The target is an HTH cro/C1-type domain-containing protein from Bacillota.

Target sequence: MSYDRSRKMTLLCAAKVRSRICVCGKEQLEVAEWCLVSPRQVRNWIRKDTNISVSNLFNLADFLNCHPEDLVISHPMPKERE

Starting antibody Fv, with heavy and light chains each numbered sequentially: VH: QVQLVQSGAEVKKPGSSVKVSCKASGGTFSRAFISWVRQAPGQGLEWMGWIYPGLDKTNYAQKFQGRVIITADESSNTAYMELNSLKSEDTAVYYCAKEGYFPSSSGSRGEYSALDIWGQGTMVTVSS VL: DIVLTQTPLSLPVSLGDQASISCRSSQSLLDSNGNTYLHWYLQKPGQSPKLLIYKVSNRASGVPDRFSGSGSGTDFTLKISRVEAEDLGVYFCSQDVLDPGYTFGAGTKLELK

Predicted starting complex, target first:
Amino acid sequence: MSYDRSRKMTLLCAAKVRSRICVCGKEQLEVAEWCLVSPRQVRNWIRKDTNISVSNLFNLADFLNCHPEDLVISHPMPKERE
Amino acid sequence: QVQLVQSGAEVKKPGSSVKVSCKASGGTFSRAFISWVRQAPGQGLEWMGWIYPGLDKTNYAQKFQGRVIITADESSNTAYMELNSLKSEDTAVYYCAKEGYFPSSSGSRGEYSALDIWGQGTMVTVSS
Amino acid sequence: DIVLTQTPLSLPVSLGDQASISCRSSQSLLDSNGNTYLHWYLQKPGQSPKLLIYKVSNRASGVPDRFSGSGSGTDFTLKISRVEAEDLGVYFCSQDVLDPGYTFGAGTKLELK
């Protein structure tokens, strides 16, 4: 079976997290307390697309009443020719 | 209204350590960022680090990484800043300061930013 | 680190003058979340700093409306429409847009001529 060697970089999408927080009517402080992170970490999550731990992603999605995949964005990476 | 009261002035010898306290009254410490900022005589302000006491999370300015330890005791509403291996250039007034919780532009929801409430300062003099 | 450059470093005034203090940042203080994390403090002689303005233009509680802040991106201004004796002291701009936390400008001393 031929295997596609394309890779993706999947990050927490800052814009999607900002939108869900707003739609759910949550405070950044409440997100922080639920996820056991500082409010500064929440501010960083909504600032730009970044890595997130699996645990934090699932807790964040649970708090925001959505699926983990609703909070991420995938970027294709250059395909290696070898 | 929250007030921050710091421990008294200290005179220290080079190579020693100092631990300054900052007690909050009139409010809770557990949902607040407490920063430490110093000011050498006749100089500007220099941020050293913060603690978020509810999670015992800290962040330090790179200049002070490895020399400063910021801690908090939620039961006493007190934050501490310990500076090790003191040198004469560490002579300064040391302030604690609490971040304010202000509206965010992403709605009417709030966020922590800006140093809203400041302690009275603690003079630390390092001399031989 | 984000460097904040204040001008002037000393600003002699007469009471009743308008005063204007500039703060320039080495990089944008606008976050993608739409907030601009530029703040102003006043330190009166012998006192702790006090917050005057947060996030460019918002006056802190108890700050008179003769203080106004403006600017965007990398260029910011604090204005005092009519300087009073209680306004004398050192003004600092500050930012906390990126980790680890805060940086401060060197300060602008507002003093009588």

All structures and binding effects described here are inferred by computation, not observed.

The first round makes the substitution light N33D in CDR-L1, where the asparagine rests against the target's Arg18 and Ile46. Evaluated for its effect on binding, it is predicted to be unfavorable. No reliable pose emerges. Although an acid might seem suited to a nearby arginine, the cost of shielding its charge from water beside Ile46 may outweigh the attraction.

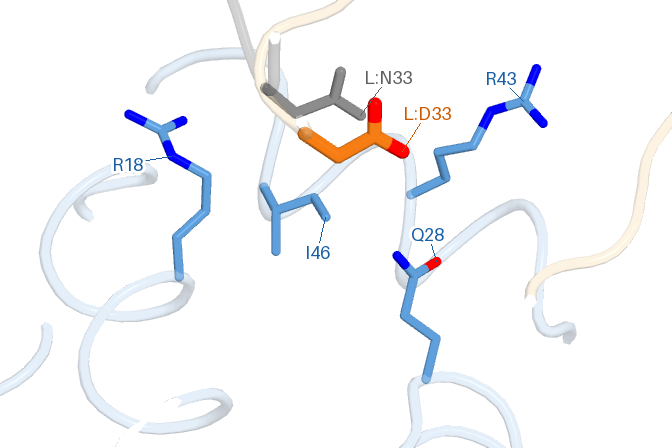
Light N33D near target Arg18 and Ile46, with the old side chain gray, the new one orange and target residues blue. The close-ups each come from a single predicted structure, whose polar contacts are dashed; a bond that most other predictions lack is treated as absent in the text.

The second round pairs heavy E111S with light D31Y. Heavy Glu111, in CDR-H3, grazes target Gln28 and Arg43, while light Asp31, in CDR-L1, lies against target Arg47. According to the structural model, the pair greatly decreases binding. The pose is uncertain, but removing two acids that face arginines plausibly weakens electrostatic attraction.

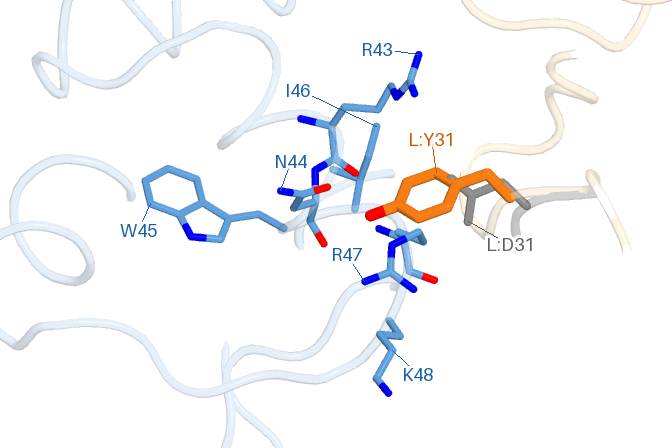
Light D31Y, overlaid on the earlier pose, near target Arg43, Ile46 and Arg47.

The third round combines heavy Y112S and light Y102L. The heavy tyrosine packs against target Pro39, and the light one, in CDR-L3, only brushes target Arg40. Should the binder carry both, its affinity is expected to fall. The model cannot place this variant with confidence. Aromatic rings stack well on proline, so serine may forfeit useful packing, though either substitution could be responsible.

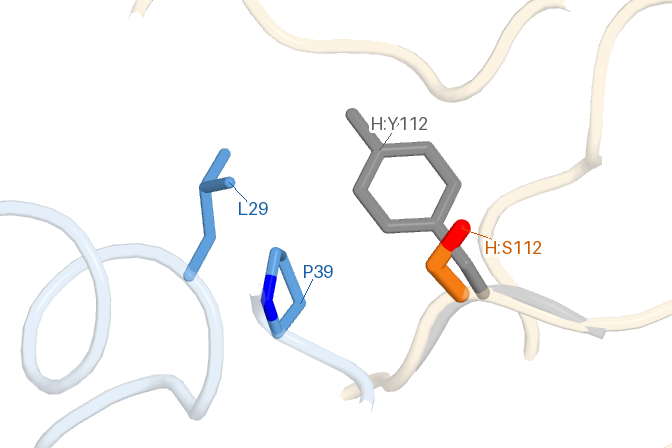
Heavy Y112S near target Leu29 and Pro39.

The fourth round revisits two peripheral positions with heavy E111T and light Y102P, replacing the glutamate near target Gln28 and Arg43 and the tyrosine near target Arg40. Relative to the running best, still the starting design, the predicted interaction is much weaker. No dependable pose results. Such faint original contacts explain little, although lost charge or a CDR-L3 distorted by proline could contribute.

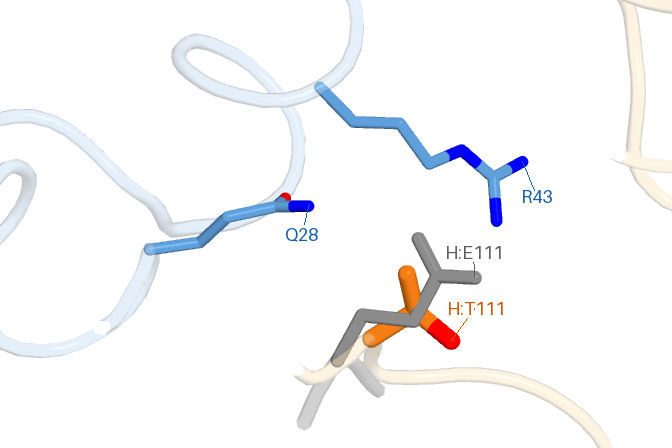
Heavy E111T, overlaid on the earlier pose, near target Gln28 and Arg43.

The fifth round introduces light D96A and L98V in CDR-L3. Light Asp96 forms salt bridges and backbone hydrogen bonds with target Arg40 and Arg43, and light Leu98 leans on target Arg47. The computed verdict on binding is strongly unfavorable. The binding mode is unresolved. Loss of the salt bridges is the likelier cause, but the shorter valine may share the blame.

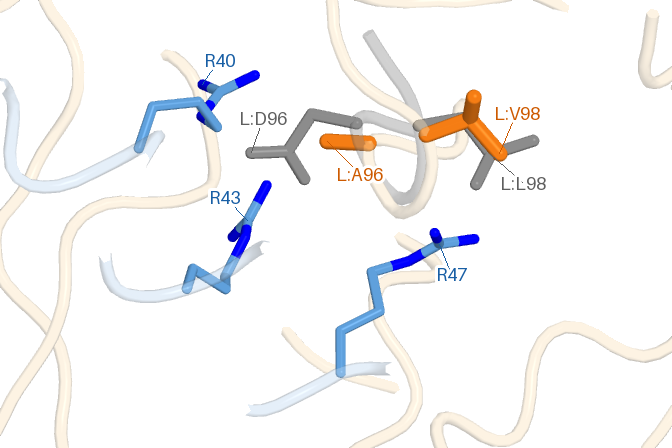
Light D96A and L98V near target Arg40, Arg43 and Arg47.

The sixth round tests light D96T alone, replacing the same aspartate between target Arg40 and Arg43. In the structural model, binding decreases sharply. Again there is no trustworthy pose. Threonine is polar and similar in size but uncharged, which suggests that this site needs the carboxylate itself.

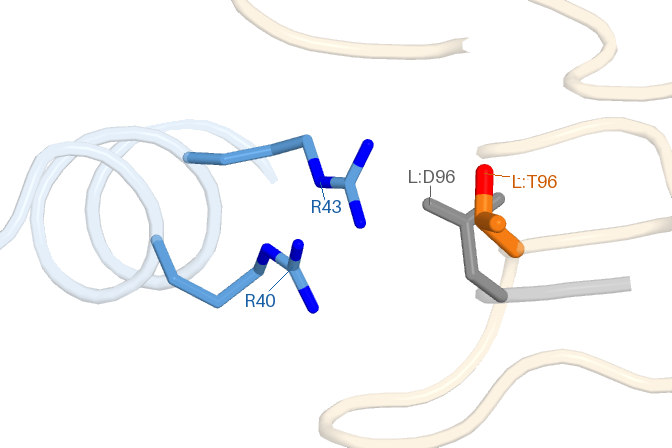
Light D96T near target Arg40 and Arg43.

The seventh round makes light S32W and Y37N in CDR-L1. The serine hydrogen-bonds to the backbone of target Arg47, and the tyrosine lies against target Arg43. With both in place, affinity is predicted to drop. The tryptophan covers target Arg18, Ile46 and Arg47 and hydrogen-bonds to the Ile46 backbone, while heavy Glu111 gains a salt bridge to target Arg43. The asparagine, however, scarcely reaches Arg43, and the lost aromatic packing may outweigh these gains.

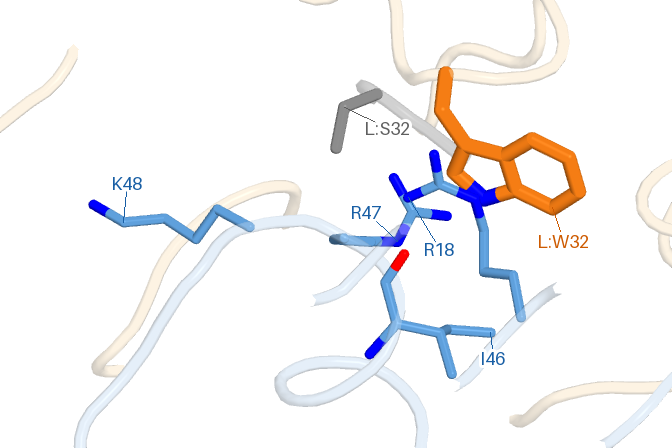
Light S32W near target Arg18, Ile46 and Arg47.

The eighth round joins heavy W50D to heavy S113L. The tryptophan, in CDR-H2, packs against target Arg40, and the serine, in CDR-H3, skims target Arg43. Compared with the running best, the modelled interaction is weaker. The pose is indeterminate. Aspartate may be a poor replacement for a broad ring against arginine, or leucine may crowd its surroundings.

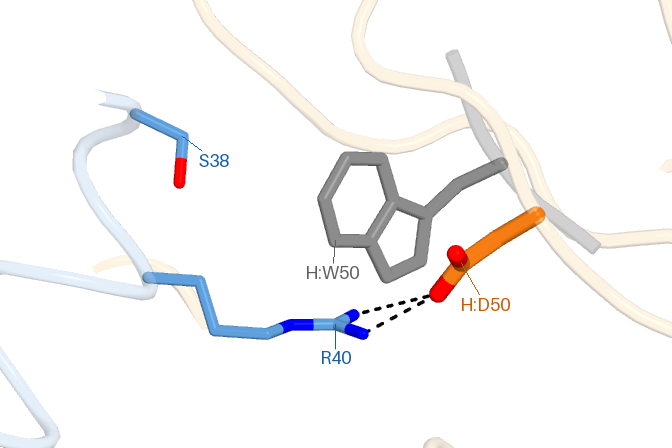
Heavy W50D near target Ser38 and Arg40.

The ninth round uses light D96K to reverse the charge that pairs with target Arg40 and Arg43. Its predicted effect on binding is unfavorable. The binder adopts a different pose, in which the lysine has no persistent target contact. As with alanine and threonine, the salt bridges are no longer possible, and repulsion may add to the displacement.

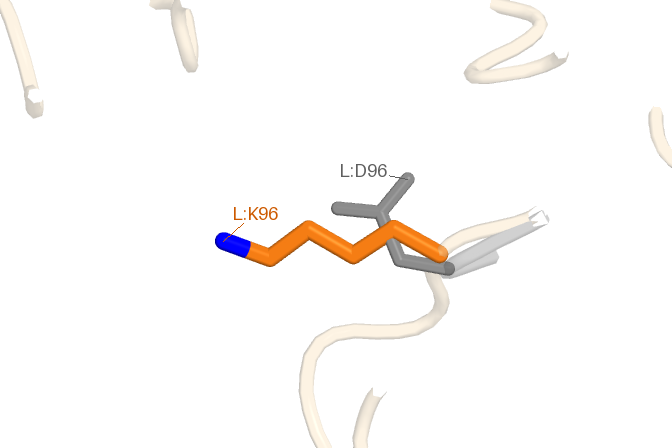
Light D96K, with the earlier binder overlaid on the variant's pose.

The tenth round combines heavy G110T with light N33Y. The glycine, in CDR-H3, lies just within reach of target Glu27 and Gln28, and the asparagine contacts target Arg18 and Ile46. According to the model, binding increases, and this variant becomes the running best. The threonine makes a backbone hydrogen bond with target Glu27, while heavy Tyr101 loses its own bond to that residue. The new tyrosine keeps both of the asparagine's partners. A steadier CDR-H3 or a broader neutral surface in CDR-L1 could explain the gain, but neither substitution is isolated.

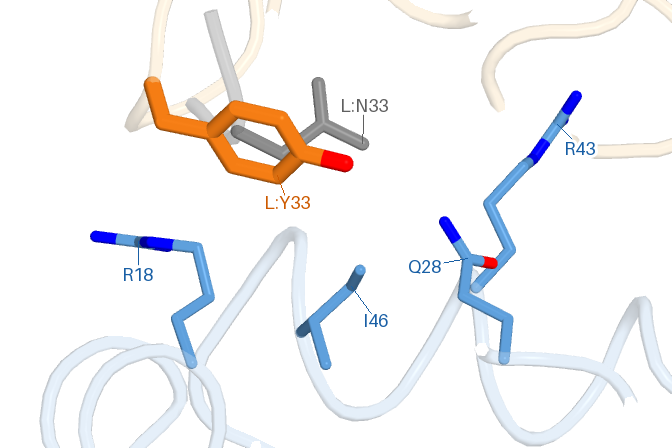
Light N33Y near target Arg18 and Ile46.

The eleventh round makes heavy L55F in CDR-H2, where leucine sits against the target loop residues Leu36 and Val37. Should the binder carry it, affinity is expected to fall steeply. The phenylalanine retains both contacts and reaches target Glu33, and heavy Tyr112 gains a backbone hydrogen bond with target Arg43. These contacts do not account for the decline, though the rigid ring may fit less comfortably than leucine.

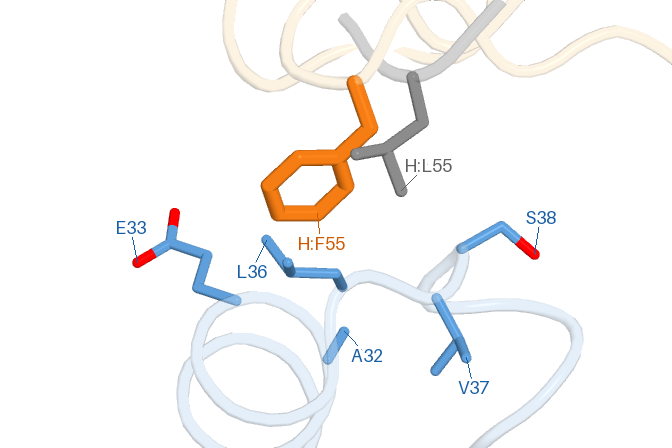
Heavy L55F near target Glu33, Leu36 and Val37.

The twelfth round pairs heavy S113V, at the serine bordering target Arg43, with light Y33R, at the tyrosine covering target Arg18 and Ile46. Relative to the running best, the computed interaction is far weaker. No convincing pose is found. An arginine facing Arg18 would invite repulsion, although both variants that enlarge heavy Ser113 fare poorly, so valine may also matter.

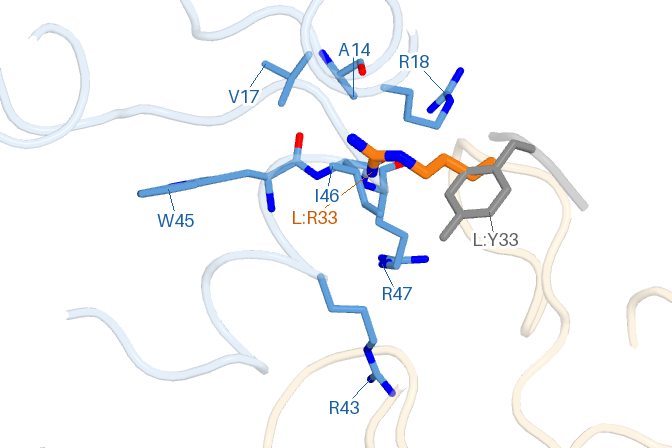
Light Y33R, overlaid on the earlier pose, near target Arg18, Arg43 and Ile46.

The thirteenth round combines light Y33N with light V97D. The tyrosine contacts target Arg18 and Ile46, and the valine, in CDR-L3, makes a backbone hydrogen bond with target Arg47. The predicted effect on binding is about neutral, and the running best is unchanged. The asparagine touches only Arg18, while the aspartate forms a salt bridge with Arg47 and a backbone hydrogen bond with target Arg43. Heavy Glu111 and Tyr112 also gain contacts. The new charge pair may offset lost packing, or both effects may be small.

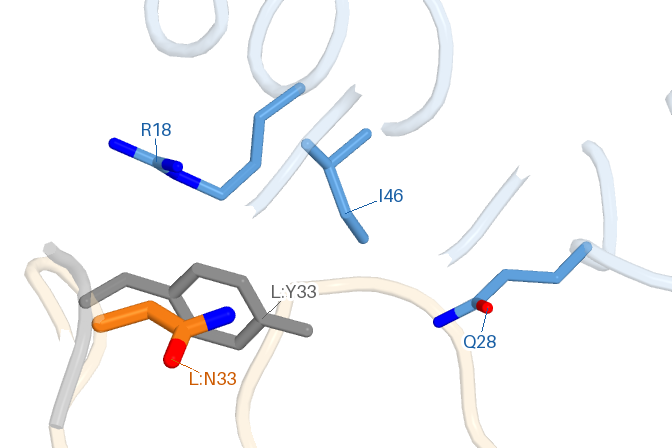
Light Y33N near target Arg18 and Ile46.

The fourteenth round makes heavy Y52F, removing the hydroxyl from a CDR-H2 ring that rests on target Ser38 and Pro39. The structural model indicates increased binding, and the substitution joins the running best. The ring now packs against target Leu29 and Pro39, a nonpolar patch that probably suits phenylalanine better. Its neighbors adjust: heavy Trp50 takes over target Ser38 from heavy Phe33, heavy Leu55 shifts from target Val37 to Ala32, and heavy Lys57 hydrogen-bonds to the backbone of target Leu36.

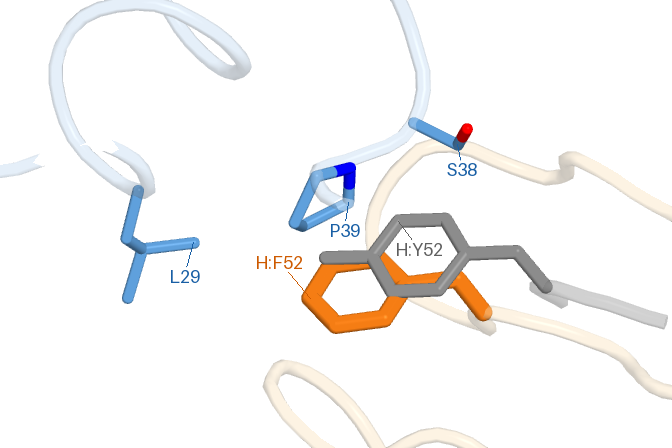
Heavy Y52F near target Leu29, Ser38 and Pro39.

The fifteenth round introduces heavy E111W and light L30D. The glutamate now hydrogen-bonds to target Gln28 and packs against it and Arg43, whereas the leucine, in CDR-L1, hardly meets target Arg47. With this pair, affinity is predicted to fall substantially. The pose is unreliable. Tryptophan removes a well-placed acid, and aspartate may unsettle a loop supported by leucine.

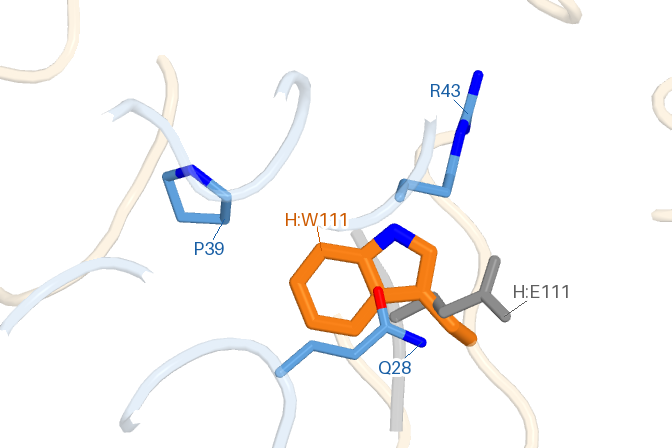
Heavy E111W, overlaid on the earlier pose, near target Gln28, Pro39 and Arg43.

The sixteenth round pairs heavy F33V with heavy S108Q. The phenylalanine, in CDR-H1, packs against target Pro39 and Arg40, and the serine, in CDR-H3, grazes target Glu27. Against the running best, the modelled interaction is weaker. Valine only brushes Pro39, and glutamine remains marginal at Glu27. Heavy Lys57 loses its hydrogen bond and heavy Leu55 returns to target Val37, while heavy Tyr101 and Thr110 gain contacts with target Leu29 and Glu27, respectively. The missing ring is the more plausible cause, though it is not tested alone.

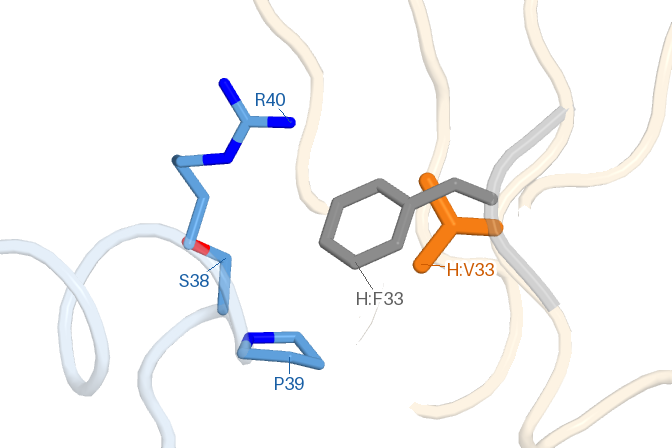
Heavy F33V near target Ser38, Pro39 and Arg40.

The best design overall carries heavy Y52F, heavy G110T and light N33Y. It has a confidently modelled interface and is predicted to bind far better than the starting design.

Final sequence: VH: QVQLVQSGAEVKKPGSSVKVSCKASGGTFSRAFISWVRQAPGQGLEWMGWIFPGLDKTNYAQKFQGRVIITADESSNTAYMELNSLKSEDTAVYYCAKEGYFPSSSGSRTEYSALDIWGQGTMVTVSS VL: DIVLTQTPLSLPVSLGDQASISCRSSQSLLDSYGNTYLHWYLQKPGQSPKLLIYKVSNRASGVPDRFSGSGSGTDFTLKISRVEAEDLGVYFCSQDVLDPGYTFGAGTKLELK

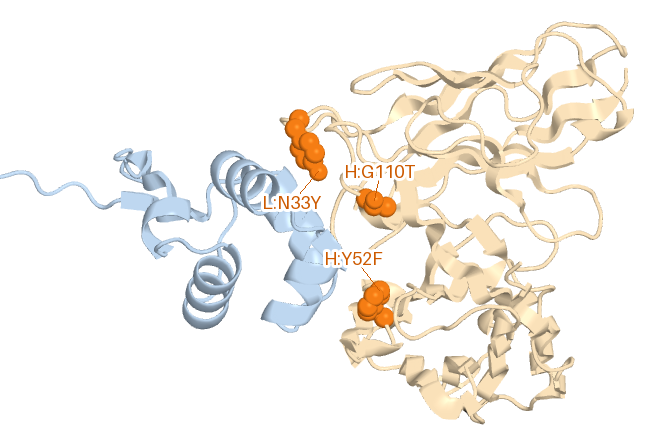
The final complex, with the target pale blue, the binder pale orange and side chains that differ from the start as orange spheres.

The predictions favor a binder that meets the target's helical arginines with acids and aromatic rings. The clearest requirement is light Asp96, bridging Arg40 and Arg43. Heavy Glu99 also pairs with Arg40, light Asp31 pairs with Arg47, and heavy Glu111 contacts Gln28 and Arg43. Heavy Trp50 and light Tyr37 pack against these arginines, although the evidence for them comes from paired substitutions.

Around target Leu29 and Pro39, the models favor aromatic packing from heavy Phe33, Phe52 and Tyr112, with phenylalanine preferred to tyrosine at heavy 52 and leucine to phenylalanine at heavy 55. Heavy Thr110 near target Glu27 and light Tyr33 against target Arg18 are supported as a pair. The predictions argue against removing or reversing the charge at light 96, placing a charge at light 33, shrinking the interface rings, or adding bulk merely to gain contacts.